# Minibinder variants against tRNA(adenine(34)) deaminase

The target is bacterial tRNA(adenine(34)) deaminase.

Target sequence: MNDEHWMRLALNEAEDAYARGDWPTGAVLVQGGQLLGRGQNRQVSQGDPTLHAEPDALRQAFAAHGPAAAQGATLYCTMEPCPMCAGALKLAGVSTLVLALRHATLRRNDLGDYSIERFCTLTGHAMALRDGVLEADYLALRLRWGGDPVHRQG

Starting binder sequence: SKNLSPEEKLERAKKQGRFFLKYFRGGDKDDEELEAWLEKNPEKWTDEGVIEKLVEIILRRLRQ

A model of the two together, with the target as the first chain:
């Protein structure tokens, strides 16, 4: 399945980030069956809590293919985007989002009533959404990362 | 650097699993399922084996 292929690439980015000591998130941008950009979290390694995988993938695509590269594209994310990244997807013109794991599965509670669906409704972002792709594989990575007290993020 | 007996390895695996399940709001039934499975699968008394079973429990519980 094409979704599993692209999500595997995003998961590889998440595993690279994990191995480096960053948060284990990854993303890839695809259009027309071609990989346009890949990104991974660099928050800890570069000391900047805004360095998320999704904008990283977008910036790579813009650098390689121009500022309109994400218009109509599909973004594969290992983790449901936070509000910052959802705004980046809106501004970039991403038309389809494919996810491995949702905030609800991890019981995230620091974002109020936020969900990607509510954000898209709020901002008028007509973005198609599919989830659950390689969900078990990515959940295993999140458990490995979150189960070590030394690496746990509060 | 301690050598752990099989019983000590099992208790460590159970403790680690209960820690994860507490994080995901696992109840007593989830703990019991994990522990029963561990006792029947001694080759899985590893971090990887515990995580594999936890993934099953968590995803099944959340698909309701």
């Amino acid at each position: 399945m094409n979704d599993e292929h692209w999500m595997r690439l995003a998961l590889n980015e998440a595993e690279d980030a994990y191995a480096r000591g960053d948060w284990p998130t990854g993303a890839v941008l695809v259009q027309g069956g071609q990989l346009l950009g890949r990104g991974q979290n660099r928050q800890v390694s570069q000391g900047d809590p805004t360095l998320h995988a999704e904008p990283d993938a977008l910036r790579q695509a813009f650098a390689a293919h121009g500022p309109a590269a994400a218009q109509g594209a599909t973004l594969y994310c290992t983790m449901e985007p936070c509000p910052m990244c959802a705004g980046a997807l809106k501004l970039a013109g991403v038309s389809t989002l494919v996810l491995a794991l949702r905030h609800a599965t991890l019981r995230r509670n620091d974002l109020g009533d936020y969900s990607i669906e509510r954000f898209c409704t709020l901002t008028g972002h007509a973005m198609a959404l599919r989830d659950g792709v390689l969900e078990a594989d990515y959940l295993a990575l999140r458990l490995r990362w979150g189960g070590d007290p030394v690496h746990r993020q509060g | 650097s301690k050598n752990l007996s099989p019983e000590e390895k099992l208790e460590r695996a159970k403790k680690q699993g209960r820690f994860f399940l507490k994080y995901f709001r696992g109840g007593d039934k989830d703990d019991e399922e994990l522990e029963a499975w561990l006792e029947k699968n001694p080759e899985k008394w590893t971090d990887e084996g515990v995580i594999e079973k936890l993934v099953e429990i968590i995803l099944r519980r959340l698909r309701q």

All structures here are computed, and every effect on binding is a prediction rather than a measurement.

## Trial 1: L59S

L59S puts a small polar serine in the binder's third helix. The starting design has no reliably modelled position on the target, so the partners of Leu59 are unknown. Relative to the starting design, L59S is predicted to bind worse. The variant's placement is also uncertain, but losing a nonpolar side chain may remove useful packing surface.

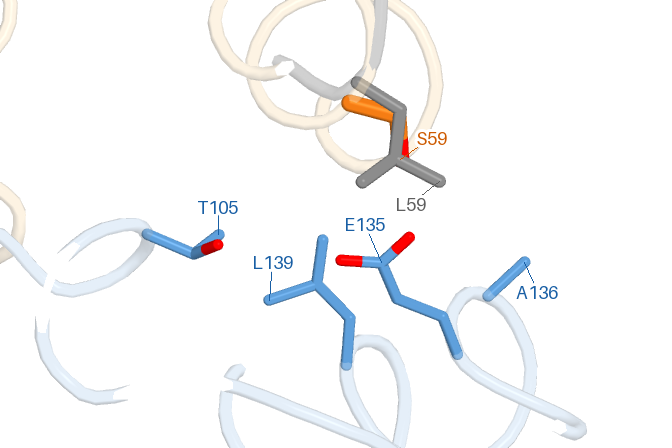
L59S, with the old side chain in gray, the new one in orange, and target residues Thr105, Glu135, Ala136 and Leu139 in blue. Dashes in these pictures mark polar contacts in a single prediction; the text counts only contacts that most of the models share.

## Trial 2: V55L

V55L lengthens the binder's Val55, a third-helix residue with no established contacts. The variant's predicted affinity is lower than that of the best design so far, which is still the starting sequence. Leu55 cannot be placed with confidence either. Both residues are nonpolar, so size or branching is the likelier cause.

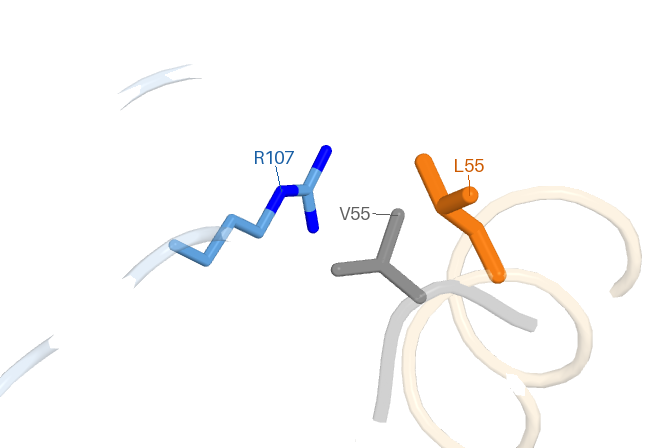
V55L with target Arg107, the old binder overlaid on the new pose.

## Trial 3: R25N

R25N exchanges a long, positive side chain in a binder loop for a short, neutral amide. What Arg25 touches is unresolved. The computed consequence for complex formation is essentially no difference, and Arg25 stays. No dependable contacts emerge for Asn25, and the result suggests that the charge matters little in this background.

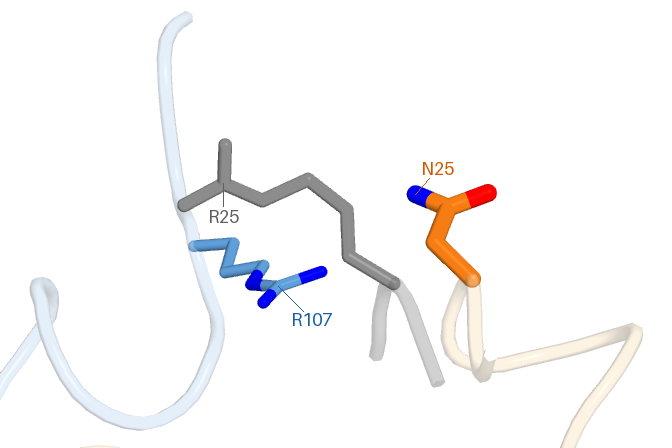
R25N shown with target Arg107.

## Trial 4: F24R

F24R replaces the neighbouring loop residue, an aromatic of unknown contacts, with arginine. Set against the best design so far, the F24R variant is predicted to be a weaker binder. Its docking remains unclear. A charged group may be a poor substitute where a nonpolar one could be shielded from water.

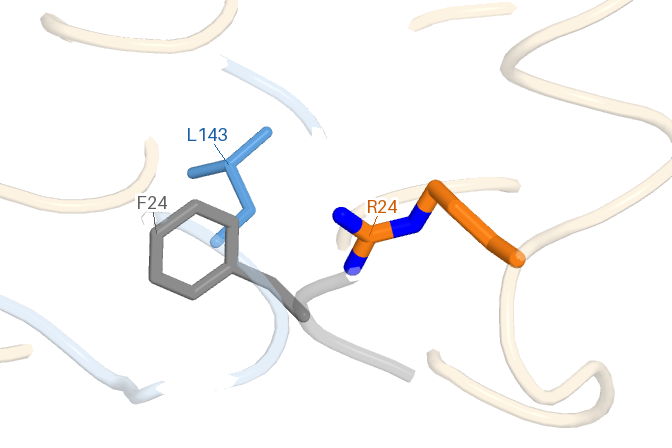
F24R with target Leu143, the old binder superimposed on the new pose.

## Trial 5: I51Q

I51Q introduces a polar amide in the binder's third helix, where Ile51 has no assignable target partner. Adding I51Q is expected to make binding weaker. The model does not settle where Gln51 sits against the target, though burying an amide without hydrogen-bond partners is generally costly and could account for the loss.

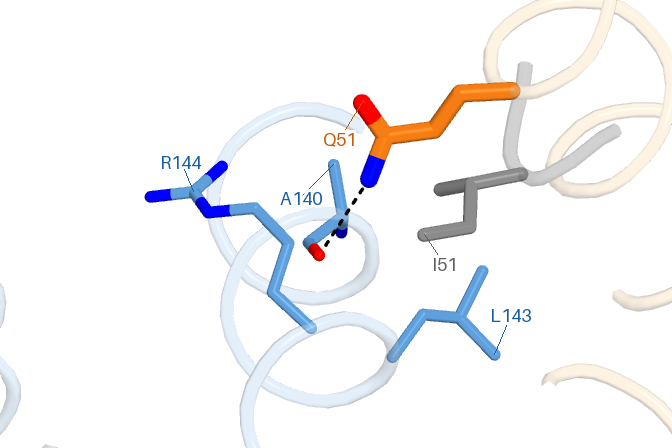
I51Q shown with target Ala140, Leu143 and Arg144.

## Trial 6: F19V

F19V trades an aromatic ring in the binder's first helix for a small branched side chain. The contacts of Phe19 are undetermined. Relative to the best design so far, F19V is predicted to bind worse. No trustworthy interface explains this, but valine offers less surface and is less favorable in a helix, and either could contribute.

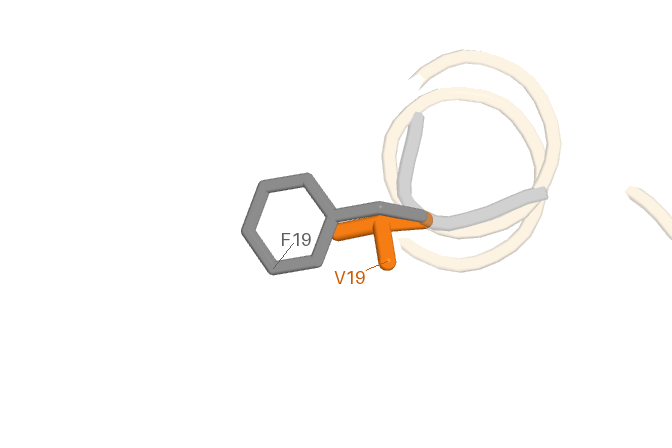
F19V with the old binder overlaid on the new pose and no target residue near enough to draw.

## Trial 7: V55Y

V55Y places a bulky phenol ring at the binder's Val55, whose target neighbours are undefined. Computed affinity is lower for this variant than for the best design so far. The placement of Tyr55 is doubtful. Taken with V55L, the result suggests limited room at this third-helix position.

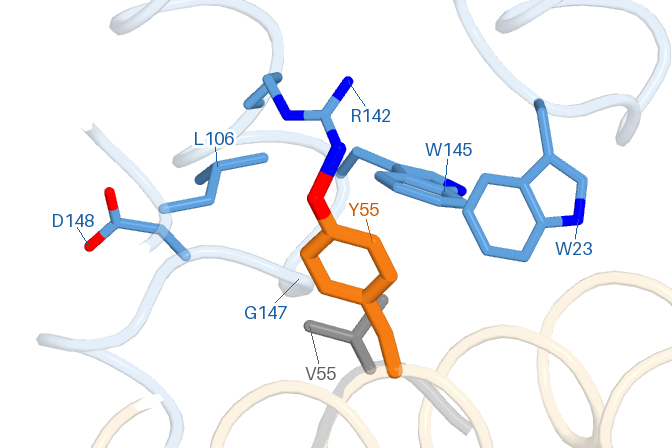
V55Y with target Trp23, Leu106, Arg142, Trp145, Gly147 and Asp148, the old binder overlaid on the new pose.

## Trial 8: I51A

I51A trims the binder's Ile51, still without known partners, to a methyl group. The predicted consequence for complex formation is a loss. No firm contacts can be read for Ala51. Alanine suits helices and adds no polar group, so missing nonpolar bulk is a plausible cause, one that also fits I51Q.

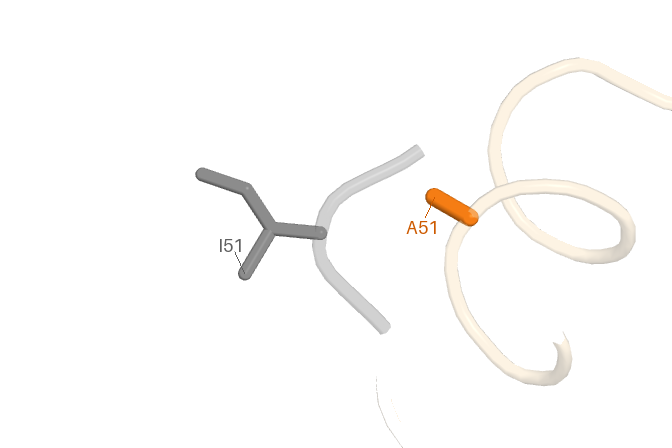
I51A with the old binder superimposed on the new pose and no target residue within drawing distance.

## Trial 9: I58H

I58H brings a polar imidazole ring into the binder's third helix, replacing an isoleucine whose contacts are uncertain. Set against the best design so far, the I58H variant is modelled as a weaker binder. Its orientation on the target is unresolved, but a flat, polar ring may fit poorly in space suited to an aliphatic group.

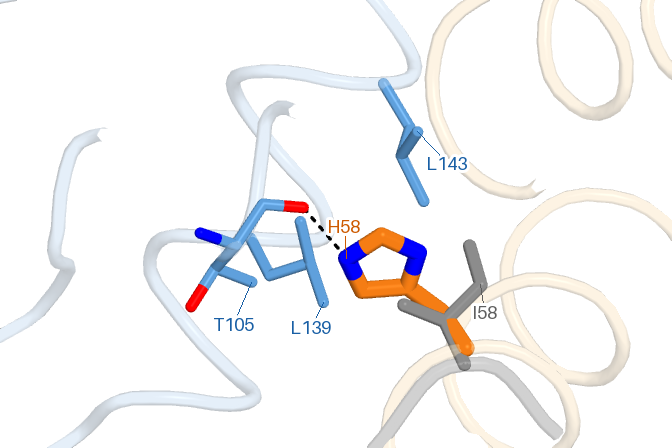
I58H shown with target Thr105, Leu139 and Leu143.

## Trial 10: I58L

I58L keeps the size and nonpolar character of the binder's Ile58 while moving its branch point. Again, the old contacts are unknown. Adding I58L is expected to weaken binding. The new model gives no secure contacts, yet with both histidine and leucine disfavored, the particular shape of isoleucine seems to matter.

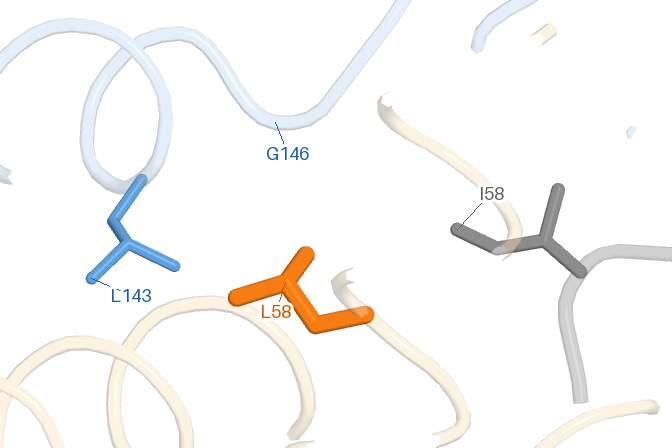
I58L with target Leu143 and Gly146, the old binder overlaid on the new pose.

## Trial 11: V55I

V55I adds one carbon to the binder's Val55, whose partners remain unassigned, and preserves its branching next to the backbone. Relative to the best design so far, V55I is predicted to bind worse. Ile55 has no reliable contacts to inspect. Leucine, tyrosine and isoleucine are all larger than valine, so excess size is the simplest shared explanation.

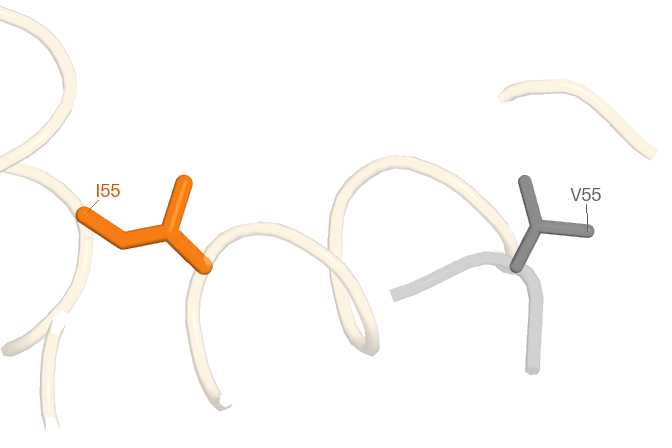
V55I with the old binder overlaid on the new pose and no target residue close enough to show.

## Trial 12: I51R

I51R puts a long, charged side chain at the binder's Ile51, for which no target contacts are established. The variant's predicted affinity is lower than that of the best design so far. Its binding geometry is uncertain. Glutamine, alanine and arginine together point to a need for a substantial nonpolar side chain here.

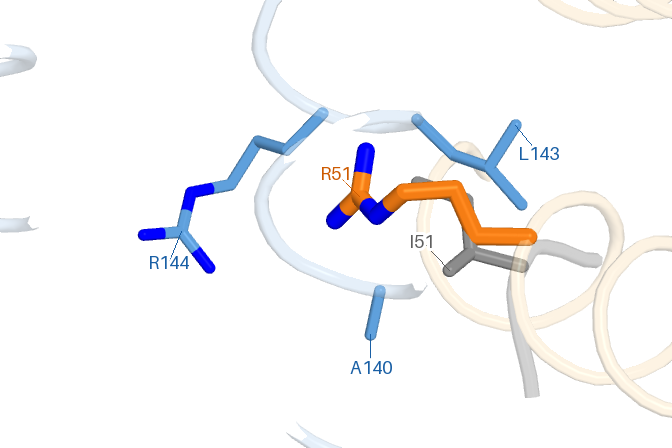
I51R shown with target Ala140, Leu143 and Arg144.

## Trial 13: F20V, R25H and L59F

F20V shrinks a side chain in the binder's first helix, R25H shortens one in the loop, and L59F enlarges one in the third helix. None of the old residues has defined contacts. The computed consequence for complex formation is a loss. The variant cannot be docked reliably, and no single substitution can be blamed because none is tested alone.

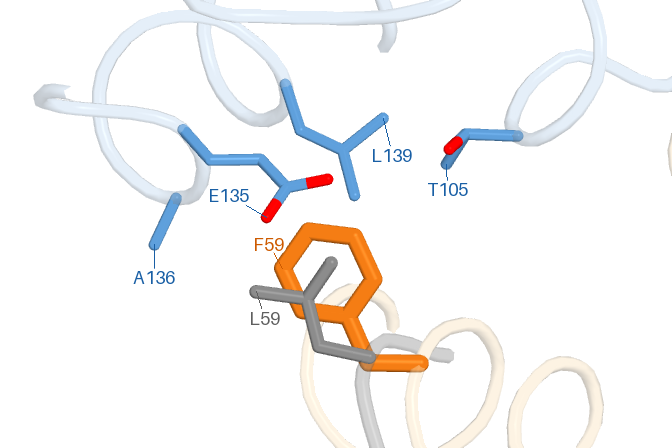
L59F shown with target Thr105, Glu135, Ala136 and Leu139.

## Trial 14: K44M, I51A and V55L

K44M removes a positive charge from a binder loop, while I51A and V55L alter the third helix. The original partners of all three positions are unknown. Set against the best design so far, this variant is predicted to be a weaker binder, so the starting sequence stays. Its contacts are unresolved. The outcome agrees with the separate I51A and V55L trials and leaves the effect of K44M open.

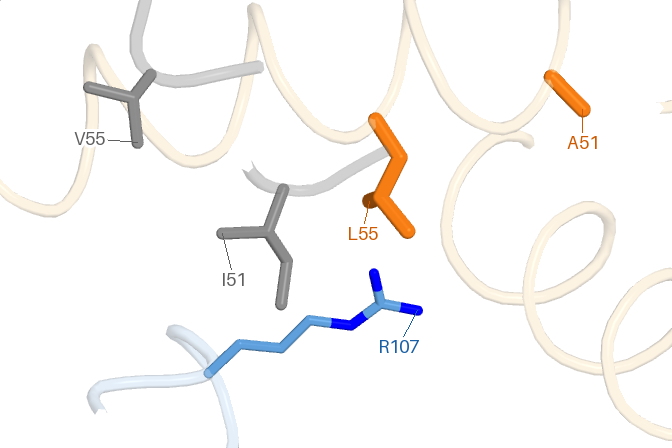
V55L and I51A with target Arg107, the old binder superimposed on the new pose.

## Trial 15: F24I, D30I and L62H

F24I makes an aromatic binder loop residue aliphatic, D30I removes a negative charge from the second helix, and L62H adds a polar ring to the third. The old residues have no assignable contacts. Adding these substitutions is expected to make binding far tighter, and all three are carried forward.

The binder now takes a confidently modelled position. Its Ile24 grazes target Leu106 and Arg107, while Ile30 makes no consistent target contact. Binder His62 rests against target Ala104 and Thr105 and hydrogen-bonds to Thr105, which a leucine side chain cannot do. That bond may help seat the helix, and isoleucine may suit the loop by staying nonpolar, unlike the earlier arginine. The substitutions arrive together, however, so none can be given the credit.

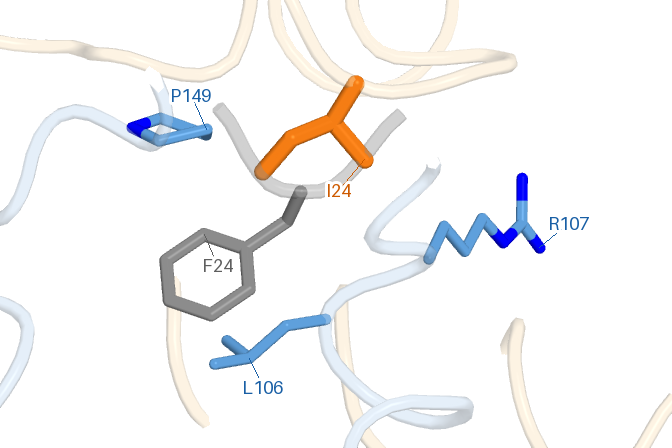
F24I with target Leu106, Arg107 and Pro149, the old binder overlaid on the new pose.

## Trial 16: F20Y

F20Y adds a hydroxyl to Phe20, which sits in the binder's first helix and lies against target Leu143. Relative to the best design so far, F20Y is predicted to bind better, and it is kept.

Tyr20 retains the contact with target Leu143 and also reaches Gly147, where the absence of a side chain allows close approach. Elsewhere, binder Lys22 now leans on target Arg152, bringing like charges together. Binder Ile51 loses its contact with target Leu143, and binder His62 loses its hydrogen bond to target Thr105. The wider coverage from position 20 may outweigh these apparent costs.

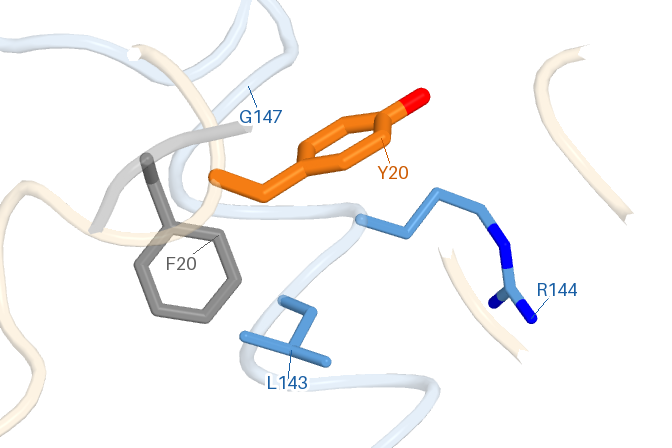
F20Y with target Leu143, Arg144 and Gly147, the old binder superimposed on the new pose.

## Trial 17: Y20M

Y20M replaces the binder's Tyr20, which touches target Leu143 and Gly147, with a flexible thioether side chain. The variant's predicted affinity is higher than that of the best design so far, and Met20 is kept.

Met20 meets the same two target residues, so neither a ring nor a hydroxyl is required for that reach. Binder Leu54 gains contact with target Leu143, and binder Lys22 no longer presses against the like-charged target Arg152. Methionine may mould to this surface more easily, letting the binder settle with better nonpolar packing and less repulsion.

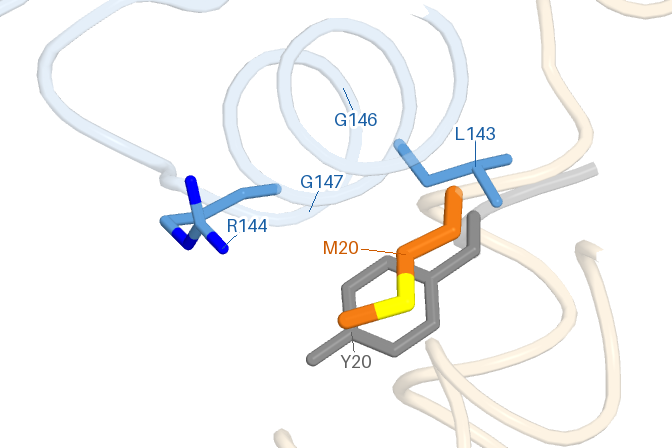
Y20M shown with target Leu143, Arg144, Gly146 and Gly147.

## The overall best design

The best design carries F20M, F24I, D30I and L62H relative to the start. It is predicted to bind far better than the starting design, and its interface is modelled with confidence.

Final binder sequence: SKNLSPEEKLERAKKQGRFMLKYIRGGDKIDEELEAWLEKNPEKWTDEGVIEKLVEIILRRHRQ

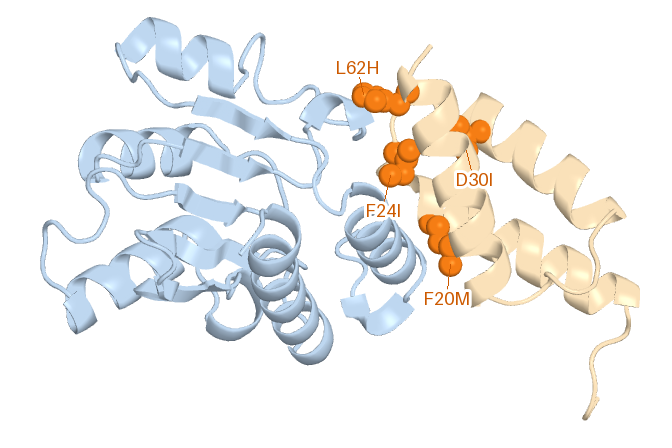
The whole final complex, with the target in pale blue, the binder in pale orange, and side chains that differ from the start as orange spheres.

## What this target wants from a binder

The predictions favor a closely fitted nonpolar face against the target's helical surface from Glu135 to Gly147. Target Leu143 is its centre, touched by binder Met20, Ile24, Ile51, Leu54 and Ile58. At binder position 20, they favor a side chain that also reaches target Gly147, with methionine ahead of tyrosine and tyrosine ahead of phenylalanine.

The binder's third helix does best with aliphatic residues of particular sizes, and the final contacts suggest why. Ile51 spans target Ala140, Leu143 and Arg144, and small, polar or charged replacements are disfavored. Val55 fits against target Ala136, Leu139 and Ala140, where even one more carbon appears excessive. Ile58 covers target Leu139 and Leu143 and is preferred to leucine or histidine. Leu59 meets target Glu135, Ala136 and Leu139 and is preferred to serine. These explanations are inferences, since the replacements are tested in a background with uncertain docking.

Around that patch, the models favor backbone hydrogen bonding. The backbones of binder Lys22, Tyr23 and Ile24 bond to target Arg107, and that of binder Arg25 pairs with the backbone of target Thr105. Binder Lys22 and Arg25 also bond to the target backbone at Gly154 and Ala104, respectively, although asparagine at position 25 is tolerated in the starting design. Binder Phe19 lies on target Arg152 and is preferred to valine.

The predictions support Ile24, Ile30 and His62 in the binder only as a set. They argue against arginine at binder position 24 and, more tentatively, against crowding a positive charge beside target Arg152.